# Side-chain preferences at the interface of a minibinder with PilT

The target is the twitching motility protein PilT from Halobacteria.

Target sequence: MRVVFDANGLMTPSQHNVDVFDEAERLIGGYDAVVPDAVVRELKALADKGDKDAAVGLRFAEERCEVVDTEPTHGDDAVVETAEATEGDSAVVTNDAKLKDRLLERNVPVLYLRQKNRLEAEYP

Starting minibinder sequence: MSEYEKIYKELKEIIDIVFDFKADVRKEYRKNEDEEIYKIAQNALEIYQALLFIEFEVKKKIQ

This is the structural model for those sequences.
């Protein structure tokens, strides 16, 4: 089972004091955490501009995730490509409603922030 | 070794210890769902994140 993290998912711990990695484990069990390189670049750009949530998110990505290369340079497209590259057992952590809808249409489960204090799973 | 490299090395050691503490408290919370253990887990997570931010800032001084 792989769990793909987008930028706002990785910023959730700093924004809301929610350990999204522990929450993902609670919801789906053991998993391999992955992050597209496009998402890492997005976080780094935000962190370099002084965004503290992005700086913390970048460190979570570097410490907890495997960084994977993707063709898309845009983070949302890279997340979708990464989730679909693994047949069957992928989920995505994101709080972006448009990306969530896009992933559900492609039969990818989504883990998202509920009530600002925990993740919840939505299955296609 | 620069002063920032020395700080970074010590900081990495502290981060590893706090990560293990955070993980252990979380496991304990899962066993009995005690509200006081939950508060400790949330505080440990905040401390861990503060250390990650400090690590980010120190690492920039080494580059």
């Amino acid at each position: 089972m792989r769990v793909v993290f987008d930028a706002n998912g990785l910023m959730t711990p700093s924004q809301h004091n929610v350990d999204v990695f522990d929450e993902a484990e609670r919801l789906i069990g053991g998993y391999d955490a992955v992050v597209p390189d496009a998402v890492v670049r997005e976080l780094k750009a935000l962190a370099d501009k002084g965004d503290k949530d992005a700086a913390v998110g970048l460190r979570f990505a570097e410490e907890r995730c495997e960084v994977v290369d993707t063709e898309p340079t845009h983070g949302d497209d890279a997340v979708v490509e990464t989730a679909e590259a693994t047949e069957g057992d992928s989920a995505v952590v994101t709080n972006d409603a448009k990306l969530k809808d896009r992933l559900l249409e492609r039969n990818v489960p989504v883990l998202y922030l509920r009530q600002k204090n925990r993740l919840e799973a939505e299955y296609p | 070794m620069s002063e920032y490299e020395k700080i970074y090395k010590e900081l990495k050691e502290i981060i590893d210890i706090v990560f293990d503490f955070k993980a252990d408290v979380r496991k304990e919370y899962r066993k009995n769902e005690d509200e006081e253990i939950y508060k400790i887990a949330q505080n440990a997570l905040e401390i861990y994140q503060a250390l990650l931010f400090i690590e980010f800032e120190v690492k920039k001084k080494i580059q």

All structures and effects described here come from computational predictions assessed at the binding interface, and none has been measured.

## The second helix and its flanking charges

The first round applies Phe53Ile+Glu55Lys to the binder's second helix. Phe53 rests on the target's Lys52 and Ala55, while Glu55 forms a salt bridge with its Arg59. Modelled binding drops sharply, and the variant cannot be placed reliably. Lost aromatic surface and a positive charge facing Arg59 are both plausible causes.

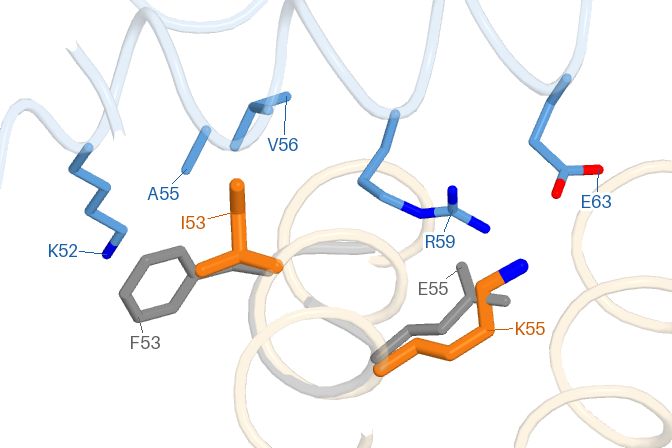
Phe53Ile+Glu55Lys laid onto the earlier pose near the target's Lys52, Ala55 and Arg59, with old side chains gray, new ones orange and target residues blue. Each close-up shows one of several predicted models, with close polar atoms joined by dashes; the text counts only contacts that most of the models share.

Leu52Lys+Phe56Val replaces a leucine lying against the target's Arg59 and Phe60 and a ring covering its Ala47 and Ala55. The pair is predicted to make binding much worse. No dependable pose emerges, perhaps because nonpolar cover shrinks just as a positive charge approaches Arg59.

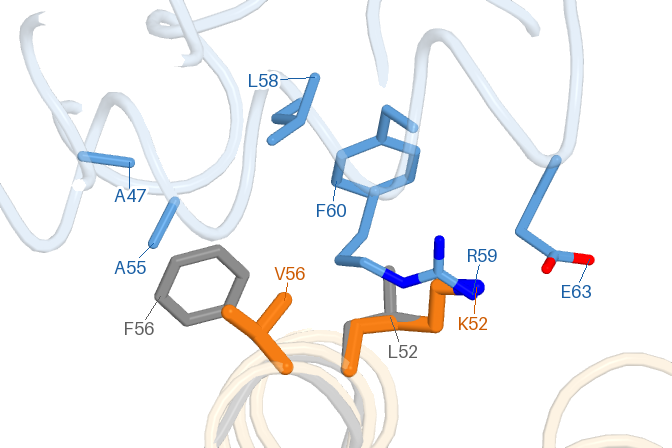
Leu52Lys+Phe56Val laid onto the earlier pose near the target's Ala47, Ala55, Arg59 and Phe60.

On the first helix, Lys22Glu reverses a charge that pairs with the target's Asp19 and sits near its Arg64. If this mutation is applied, binding is expected to fall steeply. The pose becomes uncertain, suggesting that attraction to Asp19 matters more than relief from Arg64.

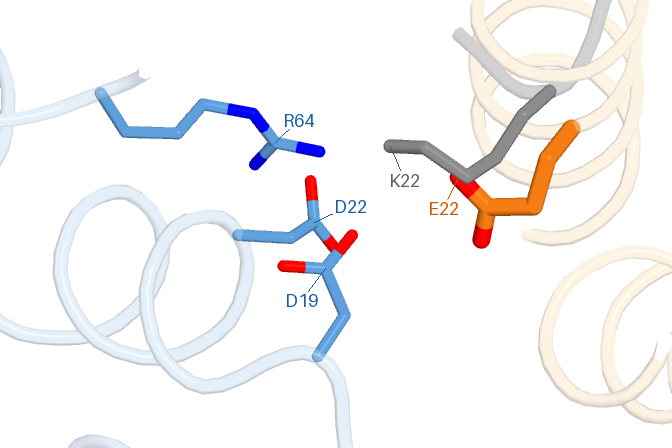
Lys22Glu beside the target's Asp19, Asp22 and Arg64.

Gln49Lys alters a residue that hydrogen-bonds to the target's Asn17 and the backbone of Pro13 and Ser14, and touches Pro13, Val56 and Phe60. Predicted affinity falls far below that of the current lead, still the starting design. There is no trustworthy pose, but this partly nonpolar site may accommodate a charge poorly.

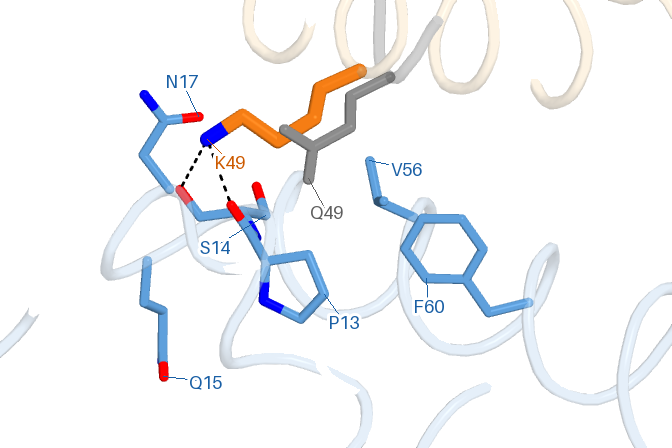
Gln49Lys among the target's Pro13, Ser14, Asn17, Val56 and Phe60.

Round five introduces Glu55Asp+Phe56Tyr, at the acid paired with the target's Arg59 and the ring over its Ala47 and Ala55. Binding rises in the model, and this variant becomes the current lead. Asp55 keeps the salt bridge, while Tyr56 hydrogen-bonds to the backbone of Ala47 and extends its packing to Leu58 and Arg59. That broader fit may explain the gain, although neither mutation is tested alone.

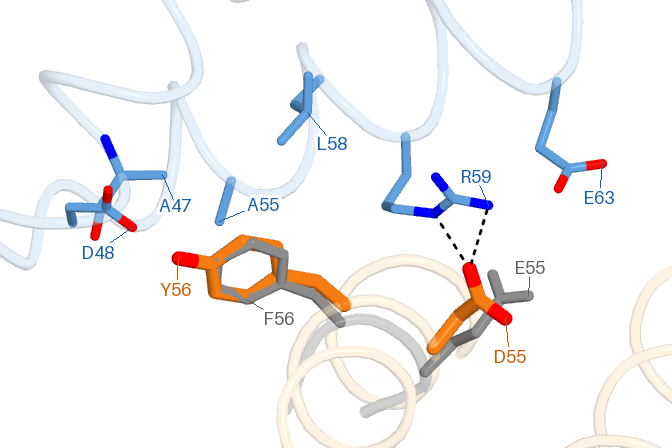
Glu55Asp+Phe56Tyr with the target's Ala47, Ala55, Leu58 and Arg59.

## The aromatic side chains and their surroundings

Phe19Gln+Tyr56Asp removes both that tyrosine and a first-helix ring resting on the target's Arg64. The computed result is a much weaker binder. Gln19 makes no lasting contact, and Asp56 trades the tyrosine's packing for a salt bridge with Arg59. The binder's Leu52 also leaves the target's Phe60, and new contacts near the target's Arg118 apparently cannot compensate.

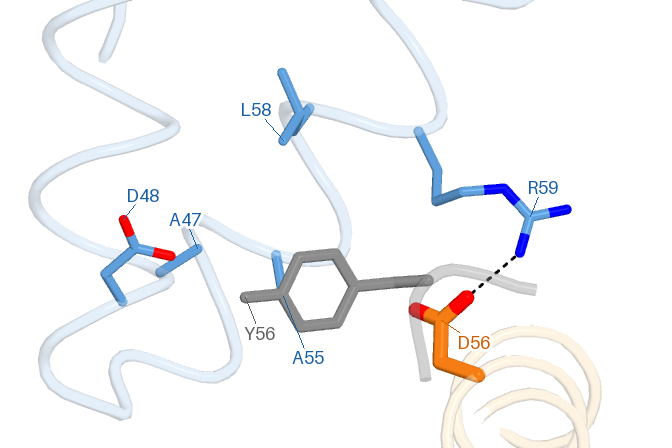
Tyr56Asp near the target's Ala47, Ala55, Leu58 and Arg59.

In the current lead, Gln42 forms backbone-mediated hydrogen bonds with the target's Asn17, and Phe53 covers its Lys52, Ala55 and Val56. With Gln42Glu+Phe53Val, binding is expected to go down markedly. Glu42 keeps only the bond from its own backbone, Val53 reaches only Lys52, and the binder's Tyr56 loses its bond to Ala47. Either mutation could contribute.

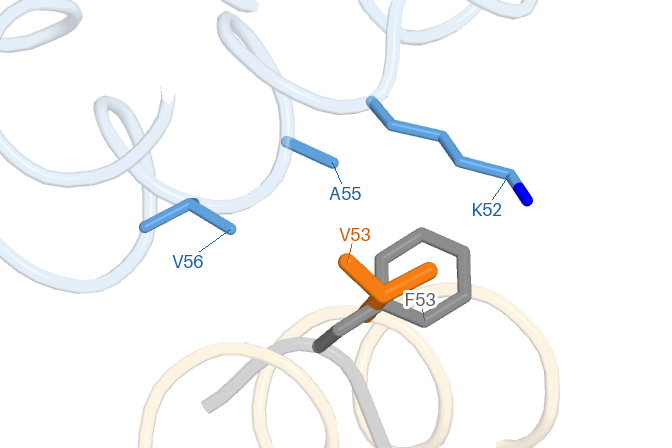
Phe53Val facing the target's Lys52, Ala55 and Val56.

Phe53Lys changes the same ring on its own. Predicted affinity falls relative to the current lead. The lysine hydrogen-bonds to the target's Ser14 and still touches Lys52 and Val56, but leaves Ala55, while salt bridges elsewhere rearrange. A slim, charged chain probably covers this patch less well than a ring.

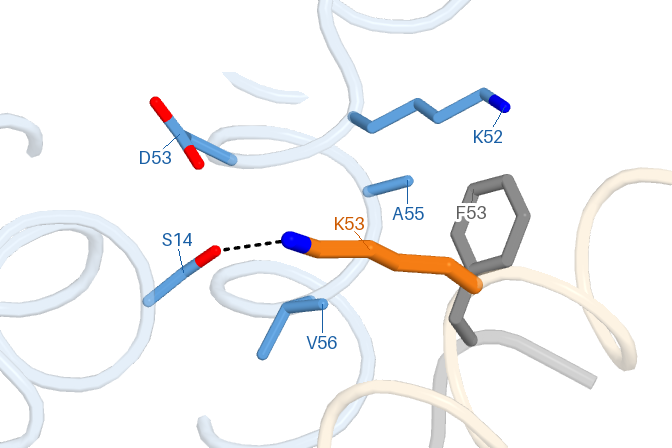
Phe53Lys near the target's Ser14, Lys52, Ala55 and Val56.

Tyr8Met+Phe19Met replaces first-helix rings that respectively graze the target's Arg59 and lean on its Arg64. Modelled binding holds about steady, and the current lead is retained. Met8 has no persistent partner and Met19 only brushes Arg64, so neither ring appears essential.

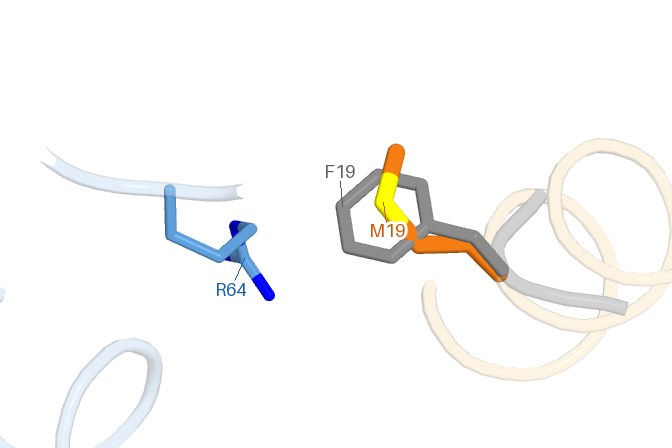
Phe19Met beside the target's Arg64.

## Contacts around the target's Asp19 and Phe60

Lys22Arg+Leu52Asn changes the lysine paired with the target's Asp19 and the leucine now touching its Val56, Arg59 and Phe60. Together they are predicted to make binding far worse. No convincing pose is found, and a short polar asparagine may be a poor match for the surface the leucine covers.

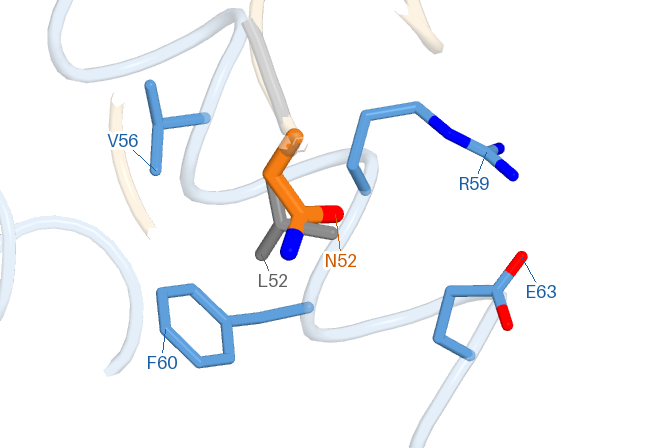
Leu52Asn laid onto the earlier pose near the target's Val56, Arg59 and Phe60.

Round eleven combines Lys22Arg+Gln42Glu, at the binder's links to the target's Asp19 and Asn17. Binding is expected to go down. Arg22 bridges both Asp19 and Asp22 of the target, but Glu42 again loses the bond to the backbone of Asn17, plausibly because it lacks glutamine's amide donor. The milder decline suggests that Leu52Asn accounts for much of the previous round's loss.

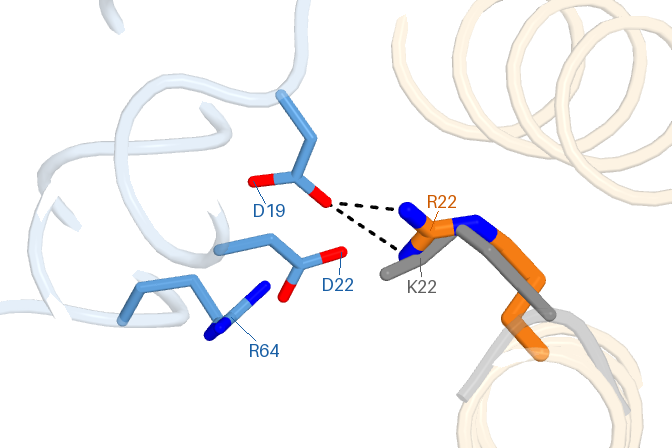
Lys22Arg with the target's Asp19, Asp22 and Arg64.

Tyr48Asp+Tyr56Ile exchanges the tyrosine on the target's Phe60 and the one spanning its Ala47, Ala55, Leu58 and Arg59. Computed affinity falls a long way, leaving no credible pose. Giving up both rings for shorter side chains may remove too much packing.

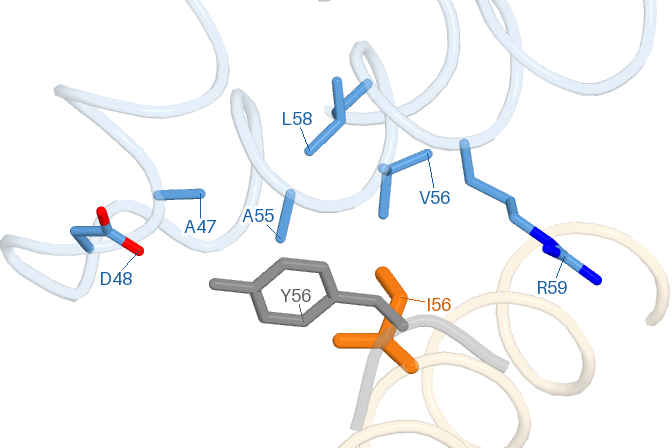
Tyr56Ile near the target's Ala47, Ala55, Leu58 and Arg59.

Tyr48Leu+Gln49Lys alters neighbours that both touch the target's Phe60, with Gln49 also bonding to Pro13, Ser14 and Asn17. Binding drops in the model. Leu48 stays on Phe60, whereas Lys49 keeps the hydrogen bonds but leaves that ring, and the binder's Tyr56 loses its bond to Ala47. As in round four, lysine seems ill suited to position 49, though here its share is uncertain.

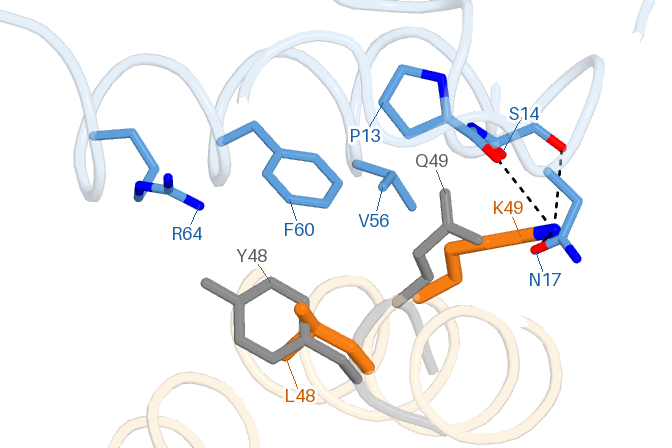
Tyr48Leu+Gln49Lys near the target's Pro13, Ser14, Asn17 and Phe60.

Phe53Glu puts an acid in place of the ring over the target's Lys52, Ala55 and Val56. It is predicted to make the binder weaker. Glu53 touches only Lys52, without forming a salt bridge, and the binder's Tyr56 again loses its hydrogen bond. Since either charge is unfavorable here, the position probably depends on broad nonpolar contact.

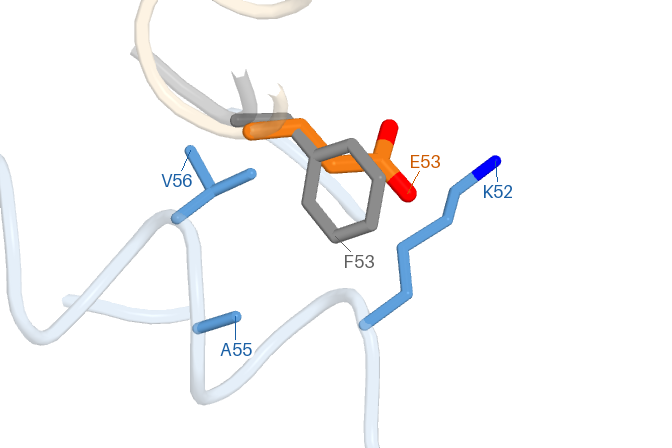
Phe53Glu facing the target's Lys52, Ala55 and Val56.

Tyr48Glu replaces only the tyrosine lying on the target's Phe60. With this mutation binding is expected to go up, and the variant becomes the current lead. Glu48 still touches Phe60 and adds a salt bridge to Arg64, while the binder's Arg26 gains one to Asp19. Reaching Arg64 is the likely benefit; the shorter aspartate of round twelve may fall short, but Tyr56Ile confounds that comparison.

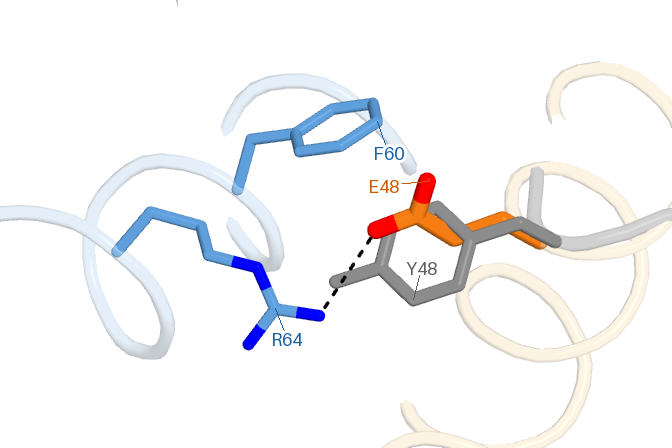
Tyr48Glu with the target's Phe60 and Arg64.

## The facing surfaces and edges of both helices

Arg26Lys+Leu52Tyr changes an arginine bridging the target's Asp19 and Asp22 and the leucine against its Arg59 and Phe60. Predicted affinity falls below that of the current lead. Lys26 holds only Asp22. Tyr52 adds contact with Glu63 and a hydrogen bond to Arg64, but the binder's Glu48 comes off Phe60. The lost bridge or crowding by the larger ring could be responsible.

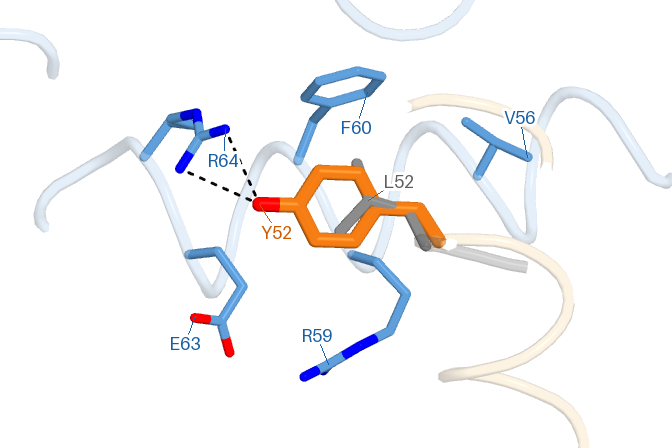
Leu52Tyr near the target's Arg59, Phe60, Glu63 and Arg64.

Ile15Gln+Gln49Ile swaps an isoleucine that scarcely meets the target's Arg64 and a glutamine that now bonds to Pro13 and Asn17 and touches Val56 and Phe60. Modelled binding rises, and both mutations enter the current lead. Gln15 makes no stable contact, while Ile49 gives up the hydrogen bonds and packs against Pro13, Ser14, Val56 and Phe60. Better nonpolar filling at position 49 is the likelier explanation, although it is not isolated.

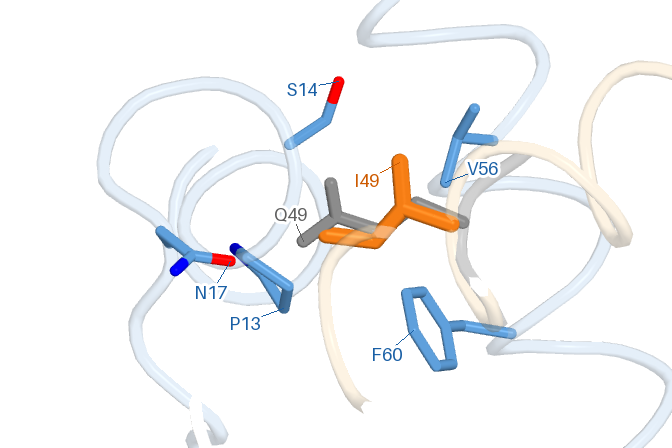
Gln49Ile among the target's Pro13, Ser14, Val56 and Phe60.

Ile54Leu changes a second-helix residue with no regular contact with the target. The binder is predicted to bind about as before, and the current lead stays. Leu54 likewise makes no contact, consistent with a position outside the interface.

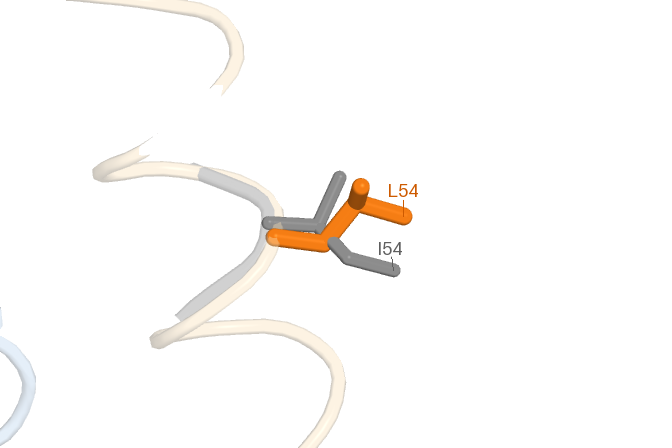
Ile54Leu, with no target residue close enough to be drawn.

## What the target asks of a binder

The best design is that of round seventeen, carrying Ile15Gln+Tyr48Glu+Gln49Ile+Glu55Asp+Phe56Tyr. Its interface is modelled with confidence, and its predicted binding is far better than that of the starting design.

Final minibinder sequence: MSEYEKIYKELKEIQDIVFDFKADVRKEYRKNEDEEIYKIAQNALEIEIALLFIDYEVKKKIQ

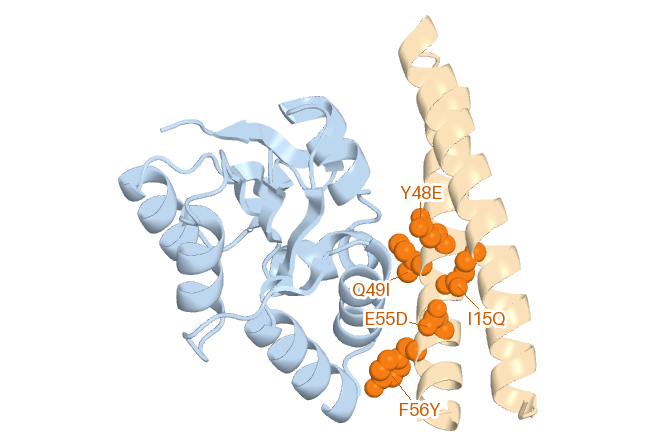
The final complex, with the target pale blue, the binder pale orange and side chains that differ from the start as orange spheres.

The predictions favor a largely nonpolar core on the binder's second helix. Isoleucine at 49 fits among the target's Pro13, Ser14, Val56 and Phe60, and leucine at 52 lies against Val56, Arg59 and Phe60. Phenylalanine at 53 covers the target's Lys52, Ala55 and Val56, while tyrosine at 56 spans Ala47, Ala55, Leu58 and Arg59. The tyrosine's hydrogen bond is absent from the final model, so its packing appears the more durable contribution.

Around this core, the models favor complementary polar groups: glutamate at 48 for the target's Arg64, aspartate at 55 for its Arg59, lysine at 22 and arginine at 26 for its Asp19 and Asp22, and glutamine at 42 for its Asn17. Binder positions 8, 15, 19 and 54 appear more tolerant.

The clearest predicted liabilities are an acid at binder position 22, lysine at 49 and either charge at 53. Variants with small side chains at 53 or 56, or with leucine replaced at 52, also fare poorly, though always alongside another mutation. Added salt bridges and hydrogen bonds do not appear to make up for lost packing in this core.